# A minibinder against an archaeal N-acetyltransferase

The target is an N-acetyltransferase sequence from a Candidatus Bathyarchaeota archaeon: MKRKLSVNVRFAEPKDLDFCVESDYDPVDKIVLKRKVEEEAVILAEVDRKLVGYLRIEYLWLNIPYLSVIGVNEEYQRKGIGTAMIEFLGRHLLKQGHKVLYSSSQANENGVSEIVEFAIR

The starting design is an 85-residue minibinder: MTHSELVELFEKLSPEKKEEIQEANLKVSEEGTAEAAIALAELMLKSINEETGDPVPKFQIFLFNPEDIDKVEVYYAQLKELLSQ

This is the structural model for those sequences.
């Protein structure tokens, strides 16, 4: 019989700092990362109390949200965990009064003029 | 360039450019329109391009519609596609 995964999504706490350091593939200084944890800029996903997902945003000039990092541990991929973290992020940003989230690719050539609109009403 | 490098470039923009960007962001907050969000993104990218002279990455915009919560799956699919290149 199928078991449903119980996914818990939450903000990172100071106790999670080692996991954040290990999971962040676009690393920043550990003291900077600790500050981002304190600022609710880091979101984690847990399955059976095991940390398996990591998401970090930036607030450009303190008020423009920008998604920098998102990842799920390989053995837990394709199980809806990434979706759960994005849903949590979206609800959080909306509660803060934000109406937009930015991100970017690492593509080099001809990237300047390509802007994609999503979910515009 | 990496996301961290791009963030650092944004932080190094002149005070005049930062002020211009903040004014554009106020319009996004006040209006919540695609036009305002696109104008802000274009201003940010233009400002970086002027400083470096090099191509900048594609910049993606996700507008949240607070009246349409059932669009969260759409937002996720669009974001996931962006992050997978």
């Amino acid at each position: 019989m199928k078991r449903k995964l119980s996914v818990n999504v939450r903000f990172a706490e100071p106790k999670d700092l080692d996991f954040c350091v290990e999971s962040d593939y676009d690393p920043v200084d550990k003291i900077v990362l600790k500050r981002k944890v304190e600022e609710e800029a880091v979101i984690l996903a847990e399955v059976d109390r095991k940390l398996v997902g990591y998401l970090r945003i930036e607030y450009l000039w303190l008020n423009i949200p920008y998604l920098s990092v998102i990842g799920v541990n390989e053995e837990y991929q394709r199980k809806g965990i990434g979706t759960a973290m994005i849903e949590f992020l979206g609800r959080h940003l909306l509660k803060q009064g934000h109406k937009v989230l930015y991100s970017s690719s690492q593509a080099n050539e001809n990237g300047v003029s390509e802007i994609v609109e999503f979910a515009i009403r | 360039m990496t996301h961290s490098e791009l963030v650092e470039l944004f932080e190094k923009l002149s005070p005049e450019k930062k002020e211009e960007i903040q004014e554009a962001n106020l319009k996004v907050s006040e209006e919540g329109t695609a036009e305002a969000a696109i104008a802000l993104a274009e201003l940010m990218l233009k400002s970086i391009n002027e400083e470096t002279g090099d191509p900048v990455p594609k910049f993606q915009i996700f507008l949240f519609n607070p009246e349409d919560i059932d669009k969260v799956e759409v937002y996720y699919a669009q974001l996931k596609e962006l992050l997978s290149q």

All structures and outcomes here are computed, with each edit's effect inferred from a modelled complex rather than measured.

The site centres on a target strand that includes Val100 to Ser105. The binder's first strand, Pro57 to Leu63, pairs with it through backbone hydrogen bonds, while its first three helices cover target Trp61, Ile64, Tyr66 and Tyr102. Just past the strand, binder Phe64 rests against a target helix at Gly90, Leu93 and Leu94. Each variant edits the working design, the best so far, and is compared with it.

## 1. Pro57 to Asp, Gln60 to Ala

This variant is predicted to bind the target worse. Both edits lie in the binder's first strand. Asp57 trades proline's packing on target Ser104 for contact with Ser105 and hydrogen bonds to Gln106 and Ser113. Ala60 keeps the backbone bond to target Ser103. Elsewhere, packing on target Trp61, Tyr66 and Ile70 diminishes, which may outweigh the new bonds.

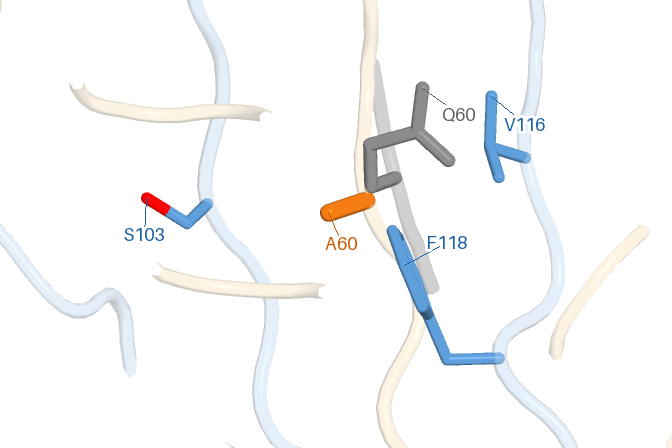
Gln60 to Ala beside target Ser103, Val116 and Phe118, with the old side chain gray, the new one orange and target residues blue. Throughout, dashed lines are the polar contacts of just the one model drawn; some don't hold up in repeat predictions, and the text doesn't count them.

## 2. Leu13 to Tyr, Lys18 to Phe, Gly32 to Val, Glu42 to Gln

Predicted binding worsens with these edits. Binder Leu13, in a loop, and Lys18, in the second helix, both pack on target Trp61. Phe18 keeps that contact but Tyr13 loses it, so more aromatic bulk does not cover the indole better. Val32 settles against target Lys99, and position 42 stays off the interface.

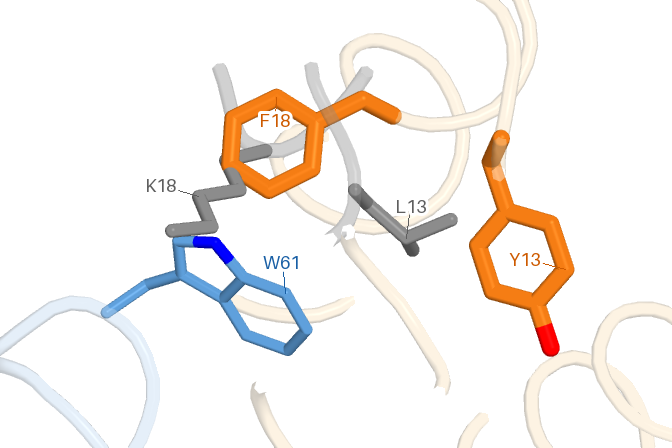
Lys18 to Phe and Leu13 to Tyr around target Trp61, with the old binder laid onto the new pose.

## 3. His3 to Leu, Ile38 to Lys, Met44 to Leu, Gln78 to Phe

Following these edits, the modelled complex is less stable. In the first helix, Leu3 still packs on target Tyr66 but cannot make histidine's hydrogen bond to the Ser68 backbone. In the third, Lys38 gives up target Ile115 and Leu44 gives up Tyr102. The binder shifts, and new packing of Phe78 on target Phe118 apparently fails to compensate.

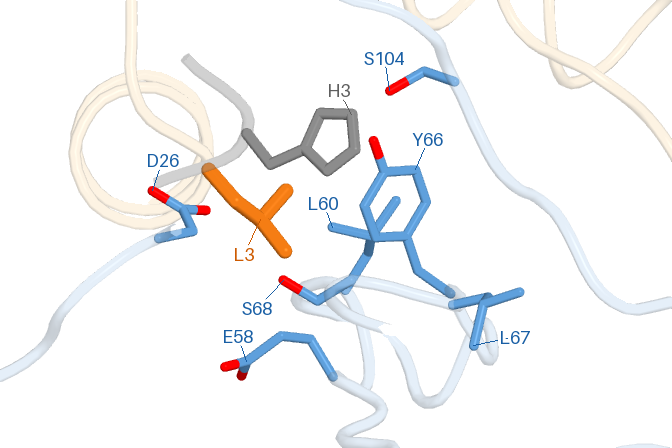
His3 to Leu among target Asp26, Glu58, Tyr66 and Ser68.

## 4. Pro55 to Ala, Phe64 to Ile

This variant is predicted to be a better binder and becomes the working design. Ala55, in the loop before the first strand, lets go of target Glu109. Ile64 loses target Leu101 but retains the other contacts of phenylalanine, including Leu93, Leu94 and the backbone bond to Lys99. Binder Phe59 gains a backbone bond to target Val116. The strand may sit more comfortably, though neither edit can be credited alone.

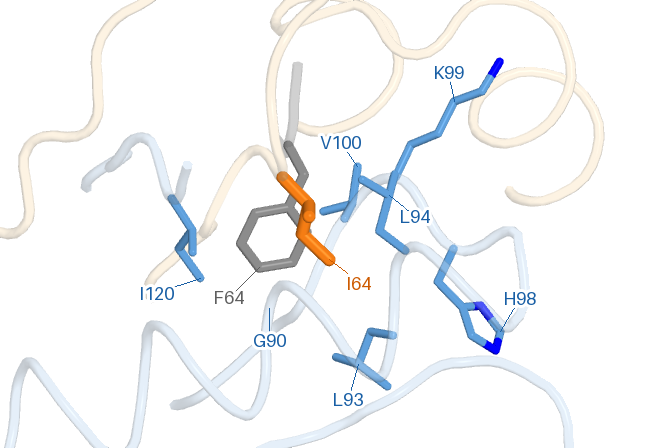
Phe64 to Ile against target Gly90, Leu93, Leu94, Lys99 and Val100.

## 5. Gln22 to Arg, Lys58 to Tyr

With these edits in place, the binder is expected to fall far behind the working design. Arg22, in the second helix, exchanges a hydrogen bond to target Asn63 for packing on Leu62. Tyr58 still hydrogen-bonds to target Ser105, but lysine's backbone pairing there and its packing on Glu114 are gone. The binder moves and Phe59 loses its backbone bond to target Glu114, suggesting a frayed strand.

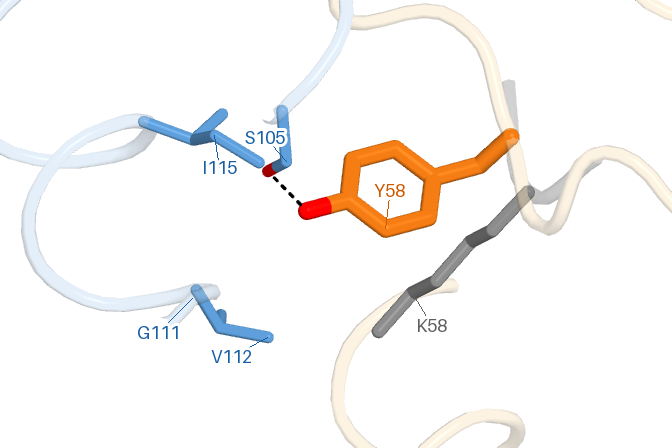
Lys58 to Tyr near target Ser105, Val112 and Ile115, with the old binder laid onto the new pose.

## 6. His3 to Gln, Glu42 to Leu, Lys58 to Glu, Ile64 to Phe

Together these edits seem strongly unfavorable to predicted binding. Gln3 loses histidine's hydrogen bonds to target Asp26, Ser68 and Ser104, and Leu42 leaves target Ile115. Glu58 reverses a charge, keeping its pairing with target Ser105 but turning from Glu114 toward Val112 and Ser113. Phe64 touches more of the target than isoleucine does. The binder shifts, and the first helix's lost polar contacts are one plausible cost.

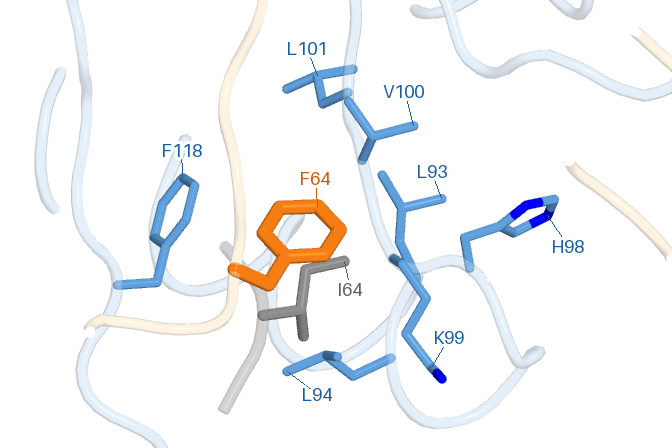
Ile64 to Phe beside target Leu93, Leu94, Leu101 and Phe118.

## 7. Pro57 to Asn, Leu63 to Gly, Tyr75 to Phe, Tyr76 to Ala

For this variant, a weaker interface is predicted. Asn57 pairs with the backbone of target Ser105, using perhaps the amide hydrogen that proline lacks. At the strand's other end, however, flexible Gly63 loses backbone bonds to target Phe118 and Ile120. In the second strand, Phe75 moves from target Phe118 to Ile86 and Leu101, and Ala76 also meets Ile86. Lost pairing may outweigh these gains as the binder repositions.

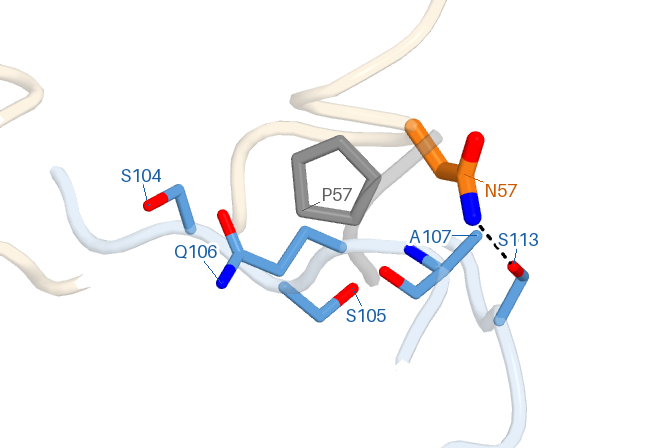
Pro57 to Asn alongside target Ser104 through Ala107.

## 8. Ile69 to Pro, Asp70 to Ser

Predicted binding improves, and both edits enter the working design. Neither original residue, in the loop between the binder's strands, holds a steady contact. Pro69 now packs on target Arg91 and Leu94, while Ser70 grazes Glu87. The binder shifts, and its Leu6 gains target Tyr66. A stiffer loop against the target helix could help, as could removing an acid near Glu87, but the effects are not separated.

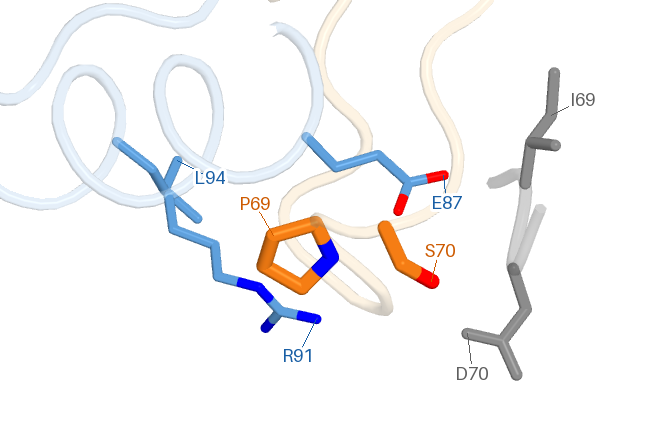
Ile69 to Pro and Asp70 to Ser near target Glu87, Arg91 and Leu94, with the old binder laid onto the new pose.

## 9. Gln22 to Lys, Glu30 to Arg

After these second-helix edits, the modelled complex is about equally stable, and the working design stands. Lys22 swaps the hydrogen bond to target Asn63 for packing on Leu62, so that bond appears dispensable. Position 30 only brushes target Lys99 with either charge.

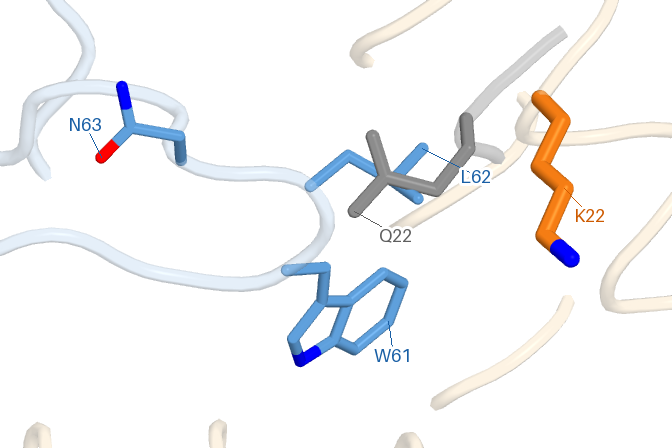
Gln22 to Lys beside target Trp61, Leu62 and Asn63.

## 10. Ala37 to Met, Phe59 to Tyr

This variant is predicted to be a much poorer binder. Met37, in the third helix, keeps alanine's contacts with target Val100 and Tyr102 and adds Lys99. Tyr59 moves from target Ser104 to Gln106. Binder Gln60 now pairs with target Ser105 instead of Ser103, and binder Lys58 with Ala107. The strand has slipped by two residues, possibly because one or both larger side chains fit poorly in the original alignment.

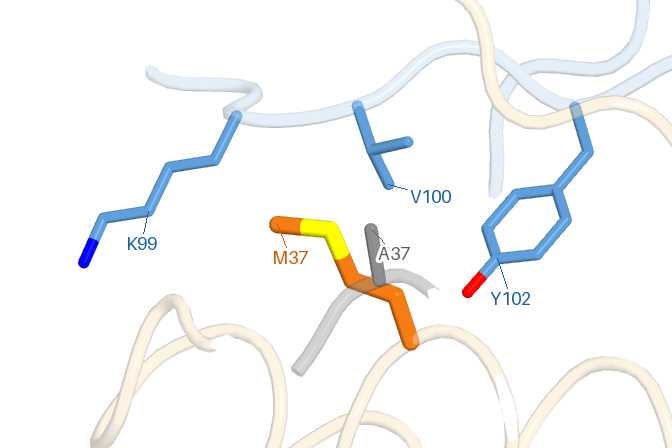
Ala37 to Met against target Lys99, Val100 and Tyr102.

## 11. Phe10 to Tyr, Lys18 to Tyr, Ala41 to Val, Ile61 to Lys

Carrying these edits, the binder is expected to underperform the working design by a wide margin. Tyr10 and Tyr18 keep target Trp61, though Tyr10 loses Leu60. Val41 and Lys61 both still pack on target Tyr102, so the contacts explain little of the drop. Extra bulk and a charge in the nonpolar cluster around that ring may be costly.

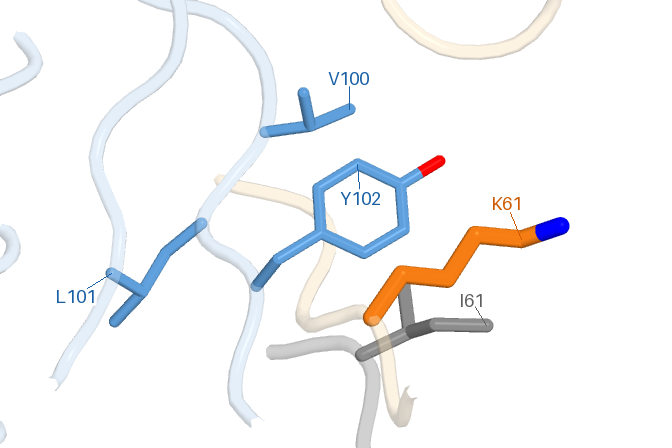
Ile61 to Lys beside target Val100, Leu101 and Tyr102.

## 12. Asn25 to Phe, Ser29 to Glu, Pro57 to Asp, Val74 to Ile

These edits appear favorable to predicted binding, and all are carried forward. In the second helix, Asn25 touches only target Ile64, whereas Phe25 spreads across Asn63, Ile64, Pro65 and Val100, a mostly nonpolar patch suited to a ring. Glu29 retains the bond to target Lys99 and adds one to His98. Asp57 replaces a glancing proline contact with hydrogen bonds to target Ser105, Gln106 and Ala107. Ile74 newly reaches target Ile120. Any of these could contribute, although Asp57 also appears in the weaker variant 1.

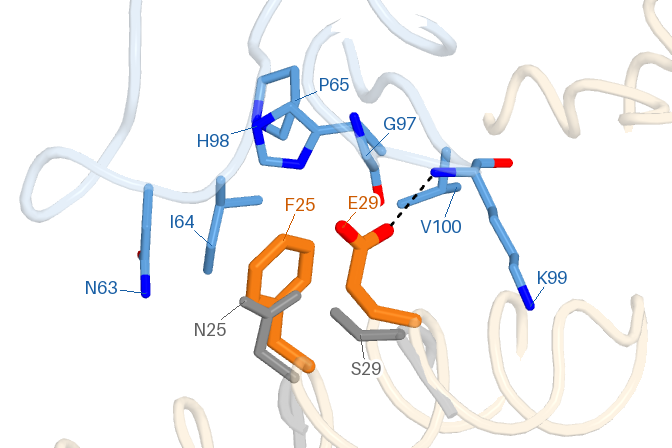
Asn25 to Phe and Ser29 to Glu against target Asn63, Ile64, Pro65, His98, Lys99 and Val100.

## 13. Gln22 to Arg, Gln60 to Ala

The interface of this variant is predicted to be far weaker. Arg22 loses both target Trp61 and Asn63. Binder Gln60 by now hydrogen-bonds to target Ser103, Ser104 and Ser105, and alanine preserves only the backbone pairing with Ser103. Binder Ala55 and Asp57 also lose bonds to target Gln106 and Ala107, as though the strand's end has loosened.

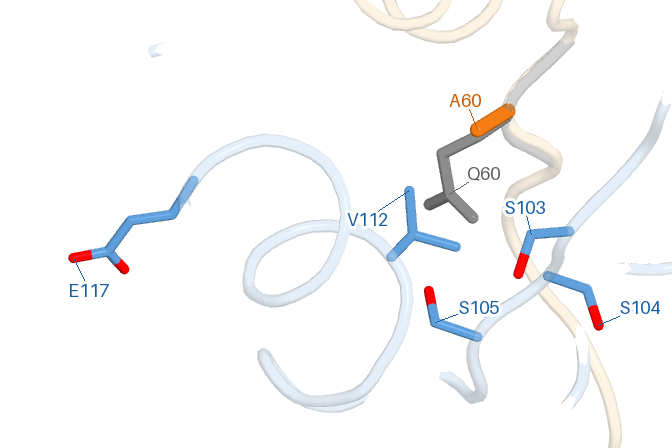
Gln60 to Ala opposite target Ser103, Ser104 and Ser105.

## 14. Leu26 to Gln, Gln60 to Ala

Computed binding worsens. Binder position 26 has no steady target contact as either residue, while Ala60 again forfeits the side-chain bonds to the target serines. This points to the loss of glutamine, although an indirect effect of Gln26 remains possible. The steeper drop in variant 13 hints that Arg22 carries its own cost.

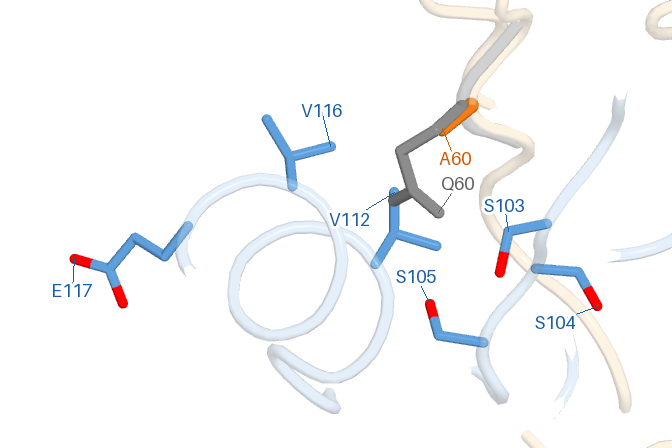
Gln60 to Ala near target Ser103, Ser105, Val116 and Glu117.

## 15. Lys18 to Gln, Pro69 to Lys

With these edits, the modelled complex is about as stable as before, and neither is kept. Gln18 still packs on target Trp61 and adds a hydrogen bond to it. Lys69 holds target Leu94 but releases Arg91. Either the changes offset each other or both positions are tolerant, and proline does not appear essential.

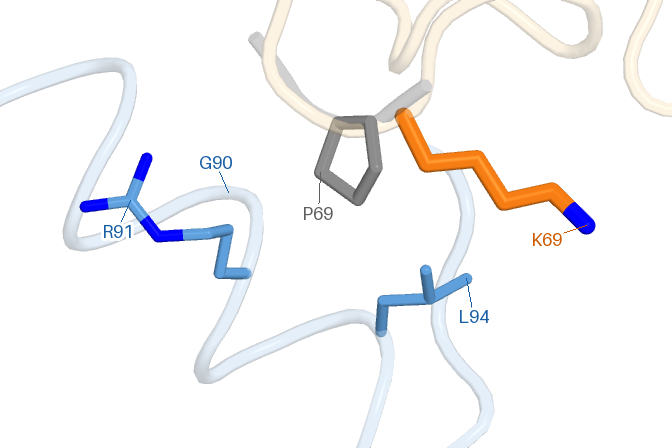
Pro69 to Lys beside target Gly90, Arg91 and Leu94.

## 16. Ala55 to Lys, Phe62 to Leu

This variant is predicted to be a poorer binder. Lys55 loses the loop's backbone bond to target Gln106. Leu62 maintains strand pairing and packing with target Leu101, but exchanges Leu67 and Ile120 for Ile86 and Val116. The smaller side chain may span this hydrophobic pocket less well than a ring.

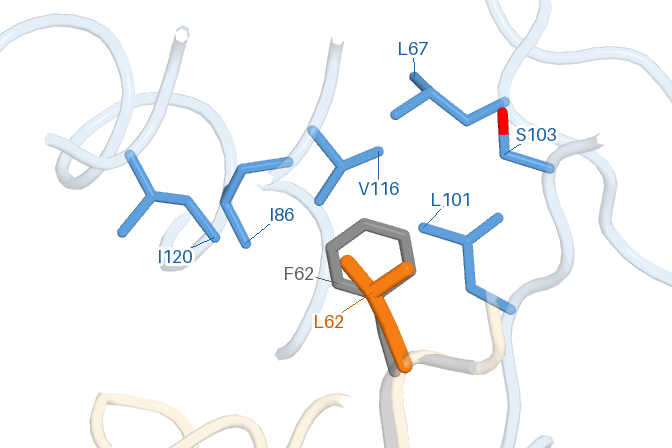
Phe62 to Leu among target Leu67, Ile86, Leu101, Val116 and Ile120.

## 17. Phe25 to Glu, Phe59 to Tyr, Gln60 to Met, Leu63 to Phe

With these edits in place, the binder is expected to trail the working design badly. Glu25 bonds to target Asn63 but uncovers Pro65 and Val100. Tyr59 no longer packs on target Tyr102 or Ser104. Met60 packs on Ser104 but loses all of glutamine's hydrogen bonds, including the backbone pairing. Position 63 remains a marginal contact. Both the nonpolar cover and the strand's centre seem compromised.

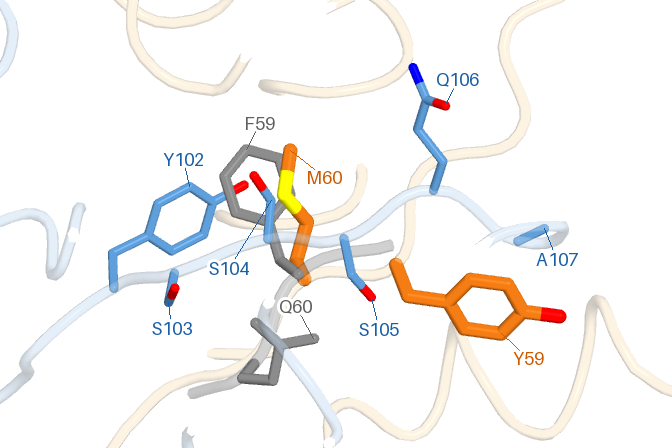
Gln60 to Met and Phe59 to Tyr along target Tyr102 through Ala107, with the old binder laid onto the new pose.

## 18. Thr2 to Arg, Gln60 to Leu

This pair seems highly detrimental to predicted binding. Near the binder's N-terminus, Arg2 trades packing on target Asp26 for a bond to the Tyr25 backbone. Leu60 loses every bond to the target serines and merely grazes Ile115 and Val116 as the binder shifts. Leucine approaches glutamine in size, so the missing amide is a likely factor.

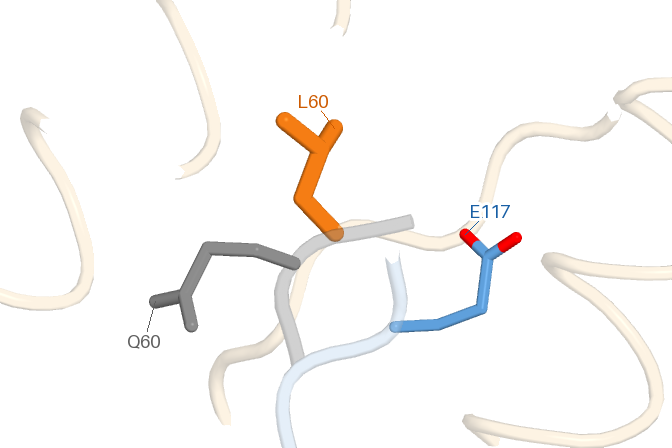
Gln60 to Leu near target Glu117, with the old binder laid onto the new pose.

## 19. Ile64 to Phe, Ser70 to Asp

For this variant, the interface is predicted to hold about equally well, and the working design stays. Both edits restore starting residues: Phe64 regains target Leu101, and Asp70 forms a salt bridge with target Arg91. Unless their effects cancel, neither Ile64 nor Ser70 is needed in this setting.

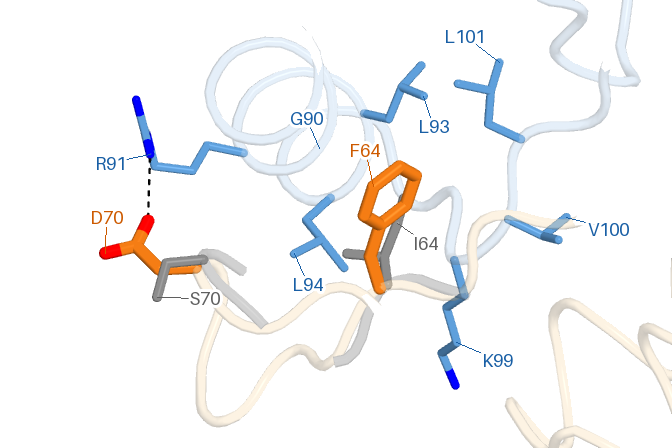
Ile64 to Phe and Ser70 to Asp near target Arg91, Leu93, Leu94 and Leu101.

## The resulting design

The best design is variant 12, which also carries the edits of variants 4 and 8: MTHSELVELFEKLSPEKKEEIQEAFLKVEEEGTAEAAIALAELMLKSINEETGDAVDKFQIFLINPEDPSKVEIYYAQLKELLSQ

It is predicted to bind far better than the starting design, and its interface is modelled with confidence.

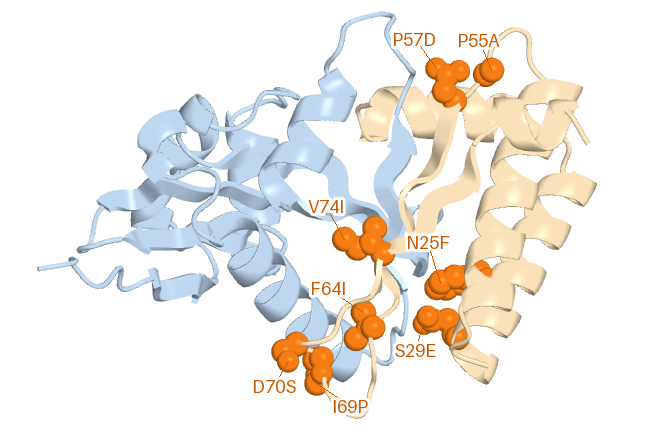
The final complex, with the target pale blue, the binder pale orange and side chains that differ from the start as orange spheres.

## What this target wants

Above all, the predictions favor a binder strand paired with the target from Lys99 to Ser105. Binder position 60 wants glutamine, whose amide can bond to the target serines. Every variant with Ala, Met or Leu there fares worse. Around it, the favored binder residues are Asp57 to hold the strand's end, Lys58 for a salt bridge to target Glu117, and nonpolar Phe59, Ile61 and Phe62. Position 64 needs a sizeable hydrophobic group against target Leu93 and Leu94, and either Ile or Phe serves.

On the binder's helices, the predictions favor Phe25 over target Ile64, Pro65 and Val100, Glu29 beside target His98, Phe10 on target Trp61, and small alanines at 37 and 41 by target Tyr102. Binder positions 18, 30, 69 and 70 tolerate some polar replacements.

Edits to avoid are those that accompany weaker predicted binding: Arg22, Tyr59, Lys61, Gly63, aromatics at 18, and replacement of His3 or Lys58. Because edits always come in groups, these individual preferences remain inferences.